Student: The target is the DUF2442 domain-containing protein from Fibrobacter: MYREDIEKIEPVNEGLRLSAKDGRTATLFFAMFDRLKQASPEQRLDFRMSFGGLRWDSLDEDISYDSIFEPENFPLRLSIALRPINMSEVARRLGIQQSLMAAYMNGSKHPSPERQKMICDEIHKIGRELLEV

The starting antibody Fv is: VH: DVQLQESGPSLVKPSQTLSLTCSVTGDSVTSGEWSWIRKFPGNRLEYMGFVDRDGNTKYNPSLKSRISITRDTSKNQYYLDLNSVTTEDTATYYCANSSGRYWGQGTLVTVSA VL: DIVLTQSPATLSVTPGNSVSLSCRASQSVSFVLHWYQQKSHESPRLLIKYSTLRMSGIPSRFSGSGSGTDFTLSINSVETEDFGMYFCQQDMELPVTFGGGTKLEIK

Structure prediction before any mutation:
């Protein structure tokens, strides 16, 4: 999903509601993100629409449109995109219990934003390694 | 504090390429999103395009085949190239960050034979 | 392209009086509408972001309102330093577009 797919963005109940041109809507709640939770009301609205998501320059925060519209499907999206990737090995490299990684992949538990970043960074590292094959 | 400064020729002949430089201080050119805007005689503003933090560009369709926006991270600068200019390209050219918070002083470019 | 129509083109006012400047979009831009001031020989200055968010350092006599297609910049008790051009800008759809401007001048 890219900026051109967004039809509407509006402030609502301590967050932002986005409407896509395909008819989907989603709400970004500021309280779900530590930097936005701690930000002033003025800082929370001081964002811009970048190519792939919303950017708060003063907070150094990026939130992708995909993560706003499909937050509950994050483990499923990782599962589909990561079929070539051994997620047990990712868990081992990061020191994450295998049963917890499995719970992330099937959606029964959700990683923290920091844990999500660690997992995504390791996946990107593996992707760079695969380019060397 | 972010500061922007345009530099380049004030006079360009028709059919030539207009090339401008924006020098950025107080921020890295790779940490921001950077734009070119021009103001025609008669106070009409036109958003020309931008380059994002990843180096992707978007241009006004009215300029699509003539415009190029590039960056040089070692000099902390970004550039405008506008090809095949005509007298209708005579304007004051501004560099700005894409949020509109920081602007250069602007440089008048006259296209004349 | 989204066309922004500003009215009036020129607004003459005595300092101390209040004014409202209009910006109308050709289609909805949600609240993604910004206001700039430009005085002679100066660069544009961002006043209001996202229809209503006044930027740091902008006097409280400036306020913005509206959403969708109809937007207003209000200046309560105009001061002599307020005279100049005012532009609206939409950043909802690419290409980014500006209004034609309203000139605020002394009566």
């Amino acid at each position: 999903m890219y900026r051109e797919d967004i039809e509407k963005i509006e402030p609502v109940n301590e967050g932002l509601r986005l409407s896509a041109k395909d008819g989907r809507t989603a709400t970004l709640f500021f309280a779900m993100f530590d930097r936005l939770k701690q930000a002033s009301p003025e800082q929370r609205l001081d964002f811009r629409m970048s190519f792939g998501g919303l950017r708060w320059d003063s907070l150094d925060e990026d939130i992708s449109y995909d993560s706003i519209f499909e937050p509950e499907n994050f483990p499923l999206r990782l599962s589909i995109a990561l079929r070539p990737i051994n997620m047990s090995e990712v868990a081992r490299r990061l020191g994450i219990q295998q049963s917890l990684m499995a719970a992330y992949m099937n959606g029964s538990k959700h990683p923290s934003p920091e844990r999500q970043k660690m997992i995504c960074d390791e996946i990107h590292k593996i992707g760079r390694e695969l380019l060397e094959v | 504090d972010v500061q922007l400064q345009e530099s380049g020729p004030s006079l360009v002949k028709p059919s030539q390429t207009l090339s401008l430089t924006c020098s950025v201080t107080g921020d890295s050119v790779t940490s921001g999103e950077w734009s070119w805007i021009r103001k025609f005689p008669g106070n009409r503003l036109e958003y020309m395009g931008f380059v994002d933090r990843d180096g992707n560009t978007k241009y006004n369709p009215s300029l699509k085949s003539r415009i190029s926006i590039t960056r040089d991270t070692s000099k902390n600068q970004y550039y405008l190239d506008l090809n095949s200019v005509t007298t209708e390209d005579t304007a004051t050219y501004y560099c700005a960050n894409s949020s509109g918070r920081y602007w250069g002083q602007g440089t008048l470019v006259t296209v004349s034979a | 392209d989204i066309v922004l129509t500003q009215s009036p083109a020129t607004l003459s006012v005595t300092p101390g009086n209040s004014v409202s400047l209009s910006c109308r979009a050709s289609q909805s831009v949600s609240f993604v509408l910004h206001w700039y001031q430009q005085k002679s020989h100066e660069s544009p200055r961002l006043l209001i972001k996202y229809s209503t968010l006044r930027m740091s350092g902008i006097p409280s006599r400036f306020s913005g309102s509206g959403s969708g297609t109809d937007f207003t910049l209000s200046i309560n008790s105009v001061e002599t330093e307020d005279f100049g051009m005012y532009f609206c800008q939409q950043d909802m759809e690419l290409p980014v577009t500006f209004g034609g401007g309203t000139k605020l001048e002394i009566k």

All structures and outcomes here are computed, and none has been measured.

Numbering the heavy chain (HC) and light chain (LC) each sequentially, what does LC S30A do? Ser30, in CDR-L1, rests on the target's Lys8 and hydrogen-bonds to the Ile9 backbone.

Tutor: Predicted binding is far weaker, and no reliable pose emerges. Alanine lacks only the hydroxyl, so that hydrogen bond probably anchors the loop.

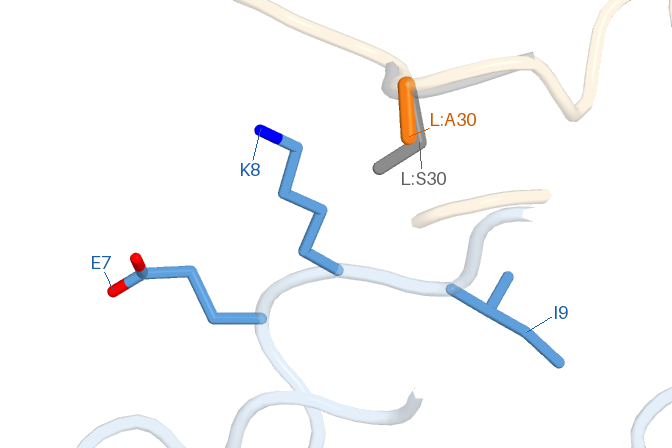
LC S30A laid onto the parent's pose near target Lys8 and Ile9, with the old side chain gray, the new one orange and target residues blue. The close-ups each come from a single predicted structure, whose polar contacts are dashed; the discussion ignores those that don't recur across predictions.

Student: What about HC K58I/LC E93Q? Lys58, in CDR-H2, lies against the target's Phe51, and Glu93, in CDR-L3, forms a salt bridge with its Lys21.

Tutor: Computed binding goes up, and this variant becomes the parent. Ile58 still meets Phe51, while Gln93 hydrogen-bonds to Lys21 and the backbone of target Ile6 and Glu7. Isoleucine may suit the aromatic ring, and an amide can donate hydrogen bonds that a carboxylate cannot. Neither mutation can be credited alone.

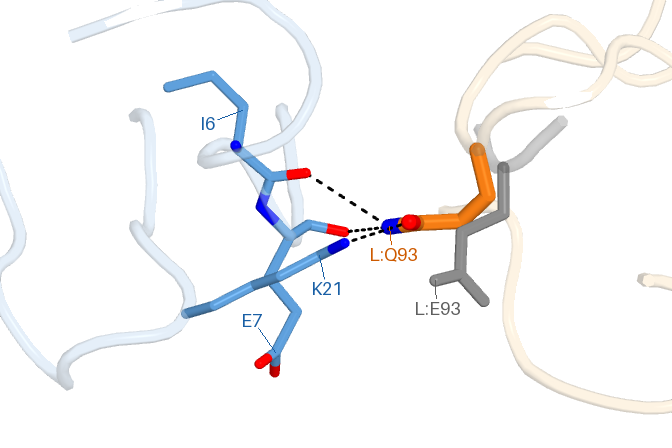
LC E93Q with target Ile6, Glu7 and Lys21.

Student: LC Phe31 touches target Ile9, Glu10, Pro11, Leu45 and Phe47. How does F31V fare?

Tutor: Predicted binding is weaker. Valine reaches only Pro11, and seems too short to span this largely hydrophobic patch.

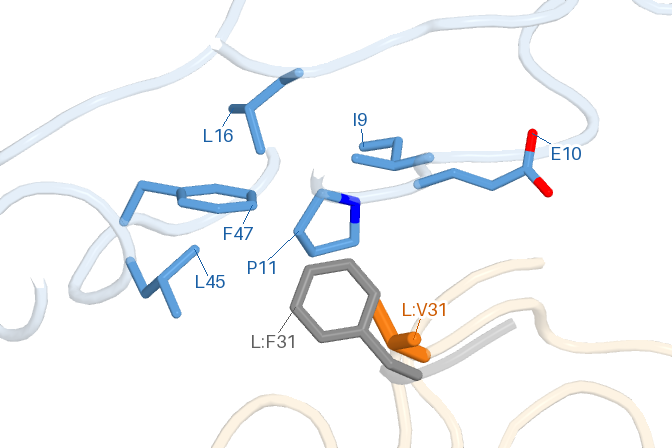
LC F31V among target Ile9, Pro11, Leu45 and Phe47.

Student: And LC S30R, replacing the serine bonded to the target's Ile9 backbone?

Tutor: Computed binding goes down sharply, and the pose changes. Arginine bonds to the backbone of target Glu4 and Ile6 instead, with its charge close to the like-charged Lys21. It probably cannot fit where serine sat.

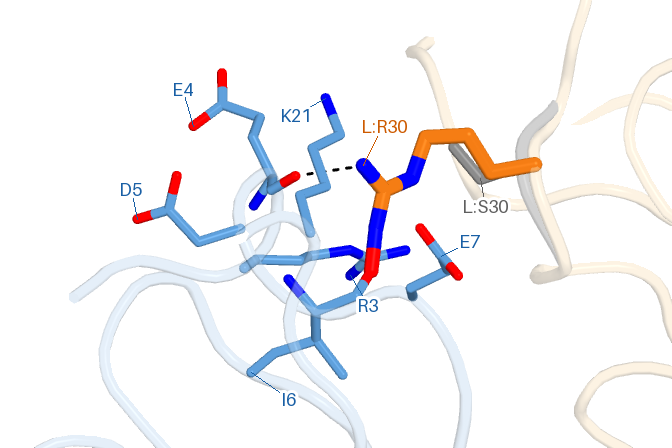
LC S30R near target Glu4, Ile6 and Lys21, with the parent laid onto the new pose.

Student: Next is HC G32H/LC L53F. Gly32 grazes the target's Arg48, and Leu53, in CDR-L2, lies on its Glu42, Leu45 and Asp46.

Tutor: Predicted binding is about the same, so the parent stays. His32 brushes target Asp57, and Phe53 keeps Glu42 and Leu45. Target Arg48 gains hydrogen bonds from HC Tyr47 and Ser98 but loses its packing with HC Glu33. These shifts may cancel out.

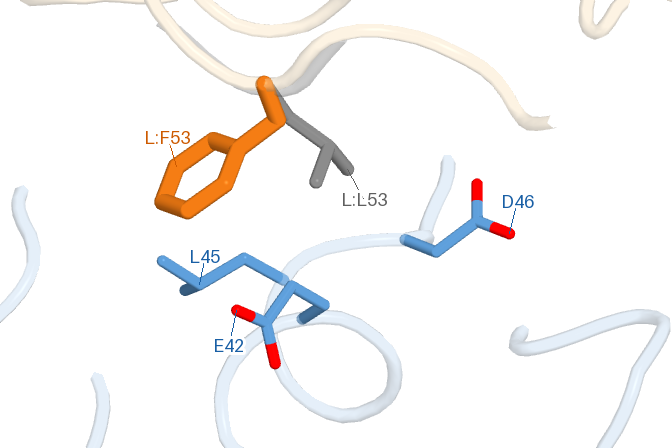
LC L53F beside target Glu42, Leu45 and Asp46.

Student: What if LC L53Y alone replaces that leucine over the same three residues?

Tutor: Again computed binding hardly moves. Tyrosine covers target Glu42 and Asp46. This position seems to accept a ring without profiting from it.

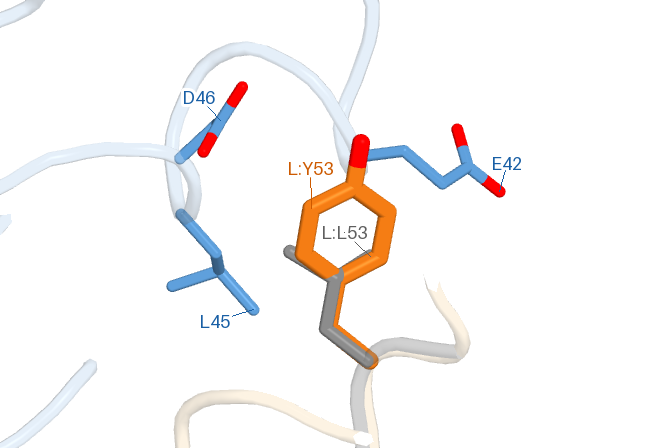
LC L53Y beside target Glu42, Leu45 and Asp46.

Student: HC Arg53, in CDR-H2, forms a salt bridge with target Asp62, but also sits near the positive Arg48 and against Arg55. What does R53Q do?

Tutor: It makes predicted binding weaker. Glutamine only skims Arg48 and Asp62, and HC Glu33 loses a hydrogen bond to target Ser50. The salt bridge and packing apparently outweigh any repulsion.

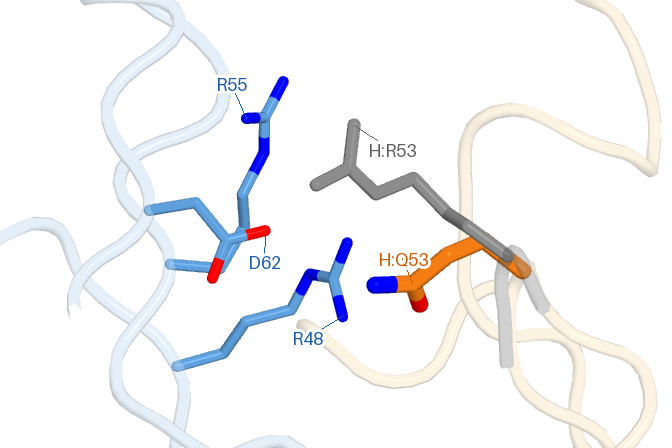
HC R53Q with target Arg48, Arg55 and Asp62.

Student: How about LC L94W, where the CDR-L3 leucine leans on the target's Arg3?

Tutor: Computed binding goes down a long way. Tryptophan finds no lasting contact, LC Gln93 loses its bonds to target Ile6 and Lys21, and LC Leu53 leaves target Leu45. The bulky ring probably disturbs how the light chain sits.

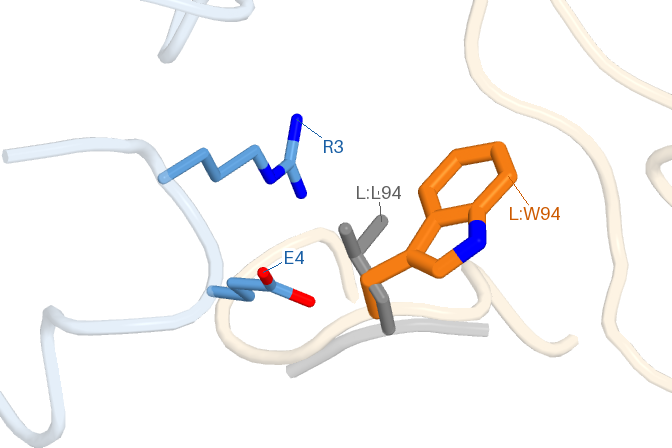
LC L94W near target Arg3 and Glu4.

Student: Nearby, LC Val96 has only a glancing contact with target Arg3. What happens with V96D?

Tutor: Predicted binding is much weaker, although aspartate forms salt bridges with target Arg3 and Arg48. LC Asp91 loses its own bridge to Arg3, and LC Gln93 loses both bonds to the target's backbone. The added charge may compete with an existing network, so new salt bridges need not be a gain.

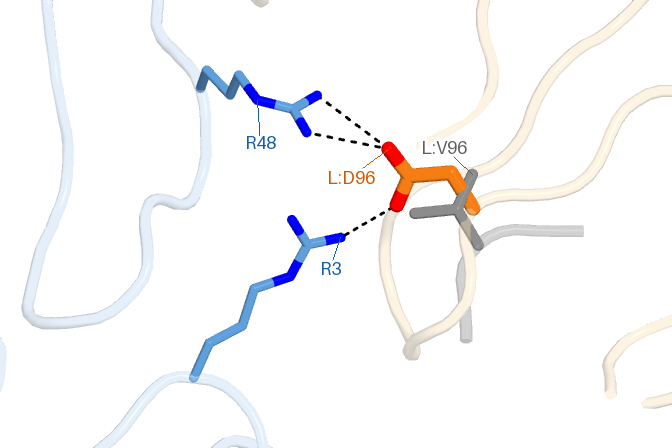
LC V96D with target Arg3 and Arg48.

Student: LC F31Y adds a hydroxyl to the ring spanning target Ile9, Glu10, Pro11, Leu45 and Phe47. What follows?

Tutor: Computed binding goes down. Like valine, tyrosine keeps only Pro11. The patch may have no room or partner for a hydroxyl, so both size and nonpolar character seem to matter.

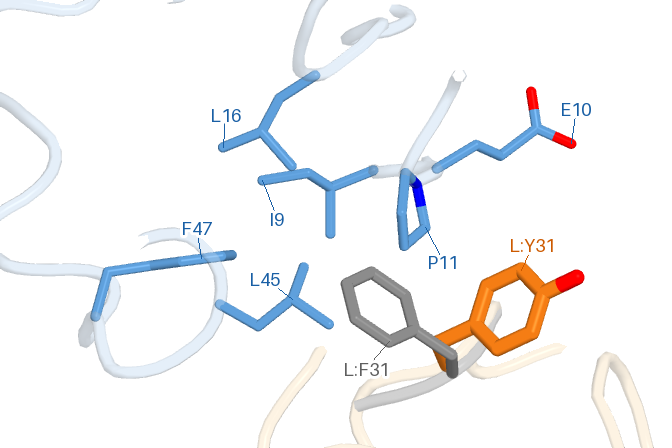
LC F31Y among target Ile9, Pro11, Leu45 and Phe47.

Student: And HC R101K? This CDR-H3 arginine pairs with target Asp46 in the starting design, but has no stable contact in the parent.

Tutor: Predicted binding is essentially unchanged. Lysine has no stable contact either, which may explain the tolerance, though LC Met92 slips off target Glu7.

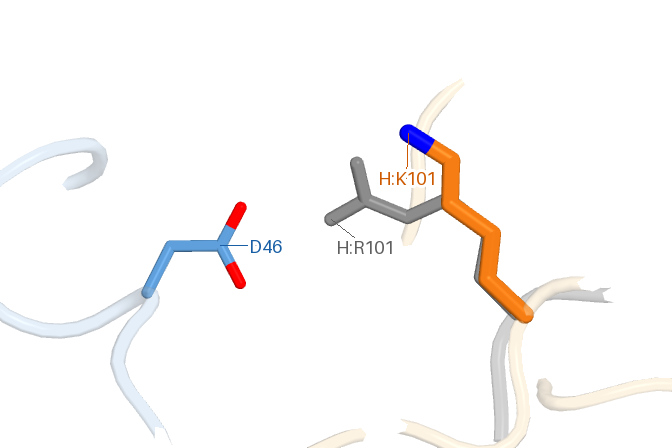
HC R101K with target Asp46.

Student: HC Glu33, in CDR-H1, packs against target Arg48 and Ser50, with a salt bridge to the first and a hydrogen bond to the second. What does E33D give?

Tutor: Weaker predicted binding. Aspartate keeps both polar interactions and loses only the packing on Ser50. Shorter reach may strain the geometry, but the contacts explain little.

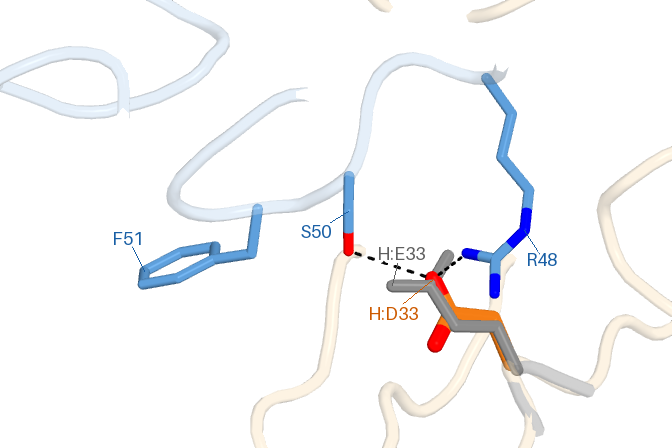
HC E33D with target Arg48, Ser50 and Phe51.

Student: What about LC S30D, at the serine that bonds to the target's Ile9 backbone?

Tutor: Computed binding goes down steeply, leaving no dependable pose. With alanine, arginine and aspartate all costly, the site seems to need a small, neutral hydrogen-bonding group.

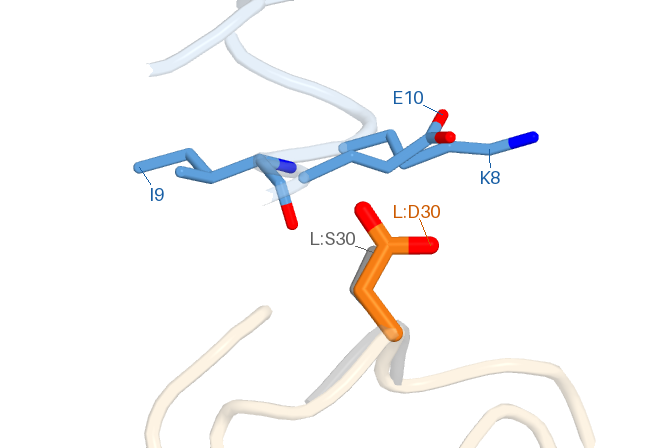
LC S30D laid onto the parent's pose near target Lys8, Ile9 and Glu10.

Student: LC Met92, in CDR-L3, contacts target Ile6, Glu7, Lys8 and Met49. How does M92L compare?

Tutor: Predicted binding is stronger, and the mutation is carried forward. Leucine gives up Ile6 but holds the rest, while LC Leu94 gains target Glu4. A less flexible hydrophobic side chain may seat the loop better.

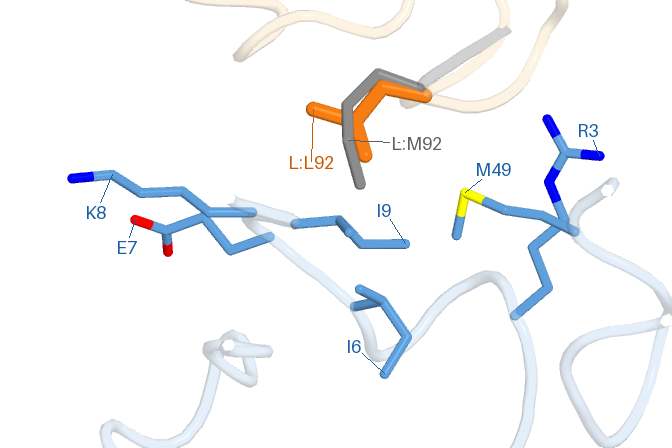
LC M92L among target Ile6, Glu7, Lys8 and Met49.

Student: LC Tyr50, in CDR-L2, rests on target Phe47 and hydrogen-bonds to its backbone. What does Y50T do?

Tutor: Computed binding goes up, making this the new parent. Threonine still touches Phe47 but bonds to the target's Leu45 backbone. LC Lys49 now packs against target Asp46, and LC Leu92 against Ile9, so the smaller residue probably allows a closer approach.

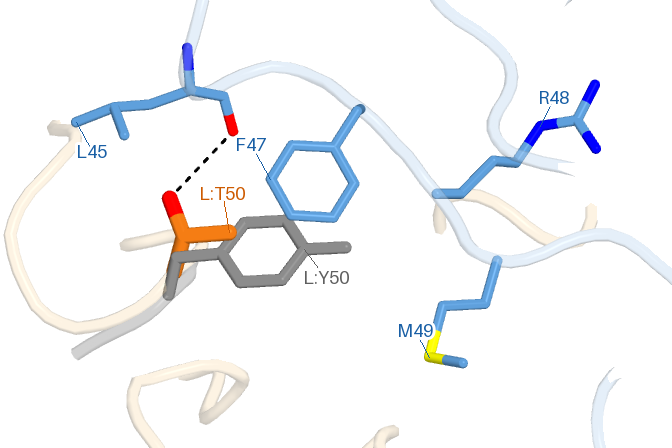
LC Y50T with target Leu45 and Phe47.

Student: What of HC E33Q/S98W? Glu33 holds target Arg48 and Ser50, while Ser98, in CDR-H3, just brushes Arg48.

Tutor: Predicted binding is far weaker, with no trustworthy pose. Losing the salt bridge, crowding Arg48 with tryptophan, or both could be responsible.

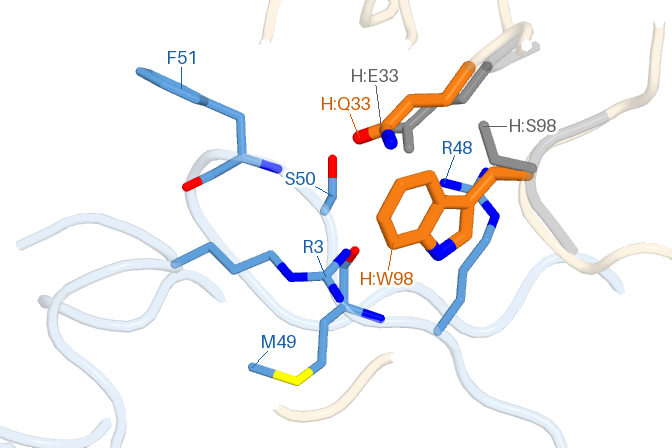
HC E33Q/S98W laid onto the parent's pose near target Arg48 and Ser50.

Student: And HC I58A/LC T50Y? Ile58 lies on target Phe51, and Thr50 touches its Phe47 and bonds to the Leu45 backbone.

Tutor: Computed binding goes down. Alanine loses Phe51, and tyrosine returns to the Phe47 backbone. HC Arg101 regains target Asp46, but HC Arg53 nears the like-charged Arg48, and LC Lys49, Leu92 and Leu94 each lose a packing contact. Tyrosine already fared worse than threonine, so alanine's share is unclear.

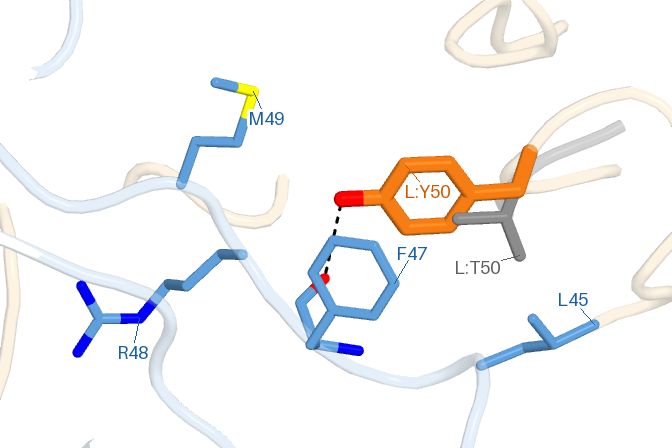
LC T50Y with target Leu45 and Phe47.

Student: Which design is best overall?

Tutor: The one carrying HC K58I and LC Y50T/M92L/E93Q. Its interface is modelled with confidence, and its predicted binding is far stronger than the starting design's: VH: DVQLQESGPSLVKPSQTLSLTCSVTGDSVTSGEWSWIRKFPGNRLEYMGFVDRDGNTIYNPSLKSRISITRDTSKNQYYLDLNSVTTEDTATYYCANSSGRYWGQGTLVTVSA VL: DIVLTQSPATLSVTPGNSVSLSCRASQSVSFVLHWYQQKSHESPRLLIKTSTLRMSGIPSRFSGSGSGTDFTLSINSVETEDFGMYFCQQDLQLPVTFGGGTKLEIK

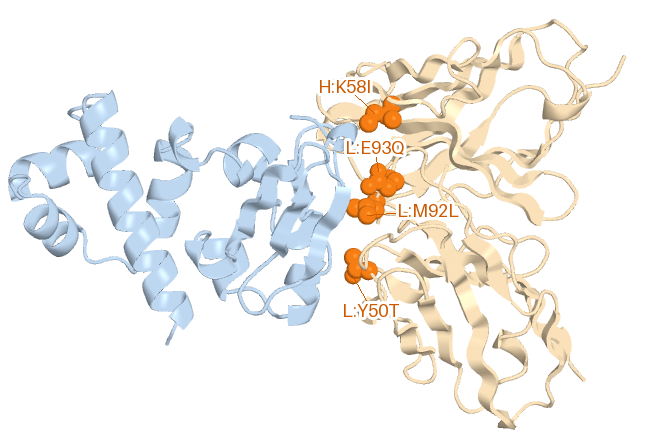
The final complex, with the target pale blue, the antibody pale orange and the mutated side chains as orange spheres.

Student: So what does this target want from a binder?

Tutor: The predictions favor a close light-chain fit with hydrogen bonds to the target's backbone: LC Ser30 to Ile9, a small Thr50 to Leu45, and Gln93 to Ile6 and Glu7. They favor phenylalanine at LC 31 on the patch around target Pro11, and leucines at LC 92 and 94. HC Ile58 covers target Phe51, though its benefit is not separated from that of LC Gln93.

The favored charge pairs are HC Glu33 with target Arg48 and HC Arg53 with target Asp62, while LC Asp91 and Lys49 hold target Arg3 and Asp46 in the best design. LC 53 tolerates aromatic rings, and HC 101 tolerates lysine.

The predictions argue against replacing LC Ser30, shrinking or hydroxylating LC Phe31, shortening HC Glu33, neutralizing HC Arg53, or placing a bulky ring at LC 94 or an acid at LC 96.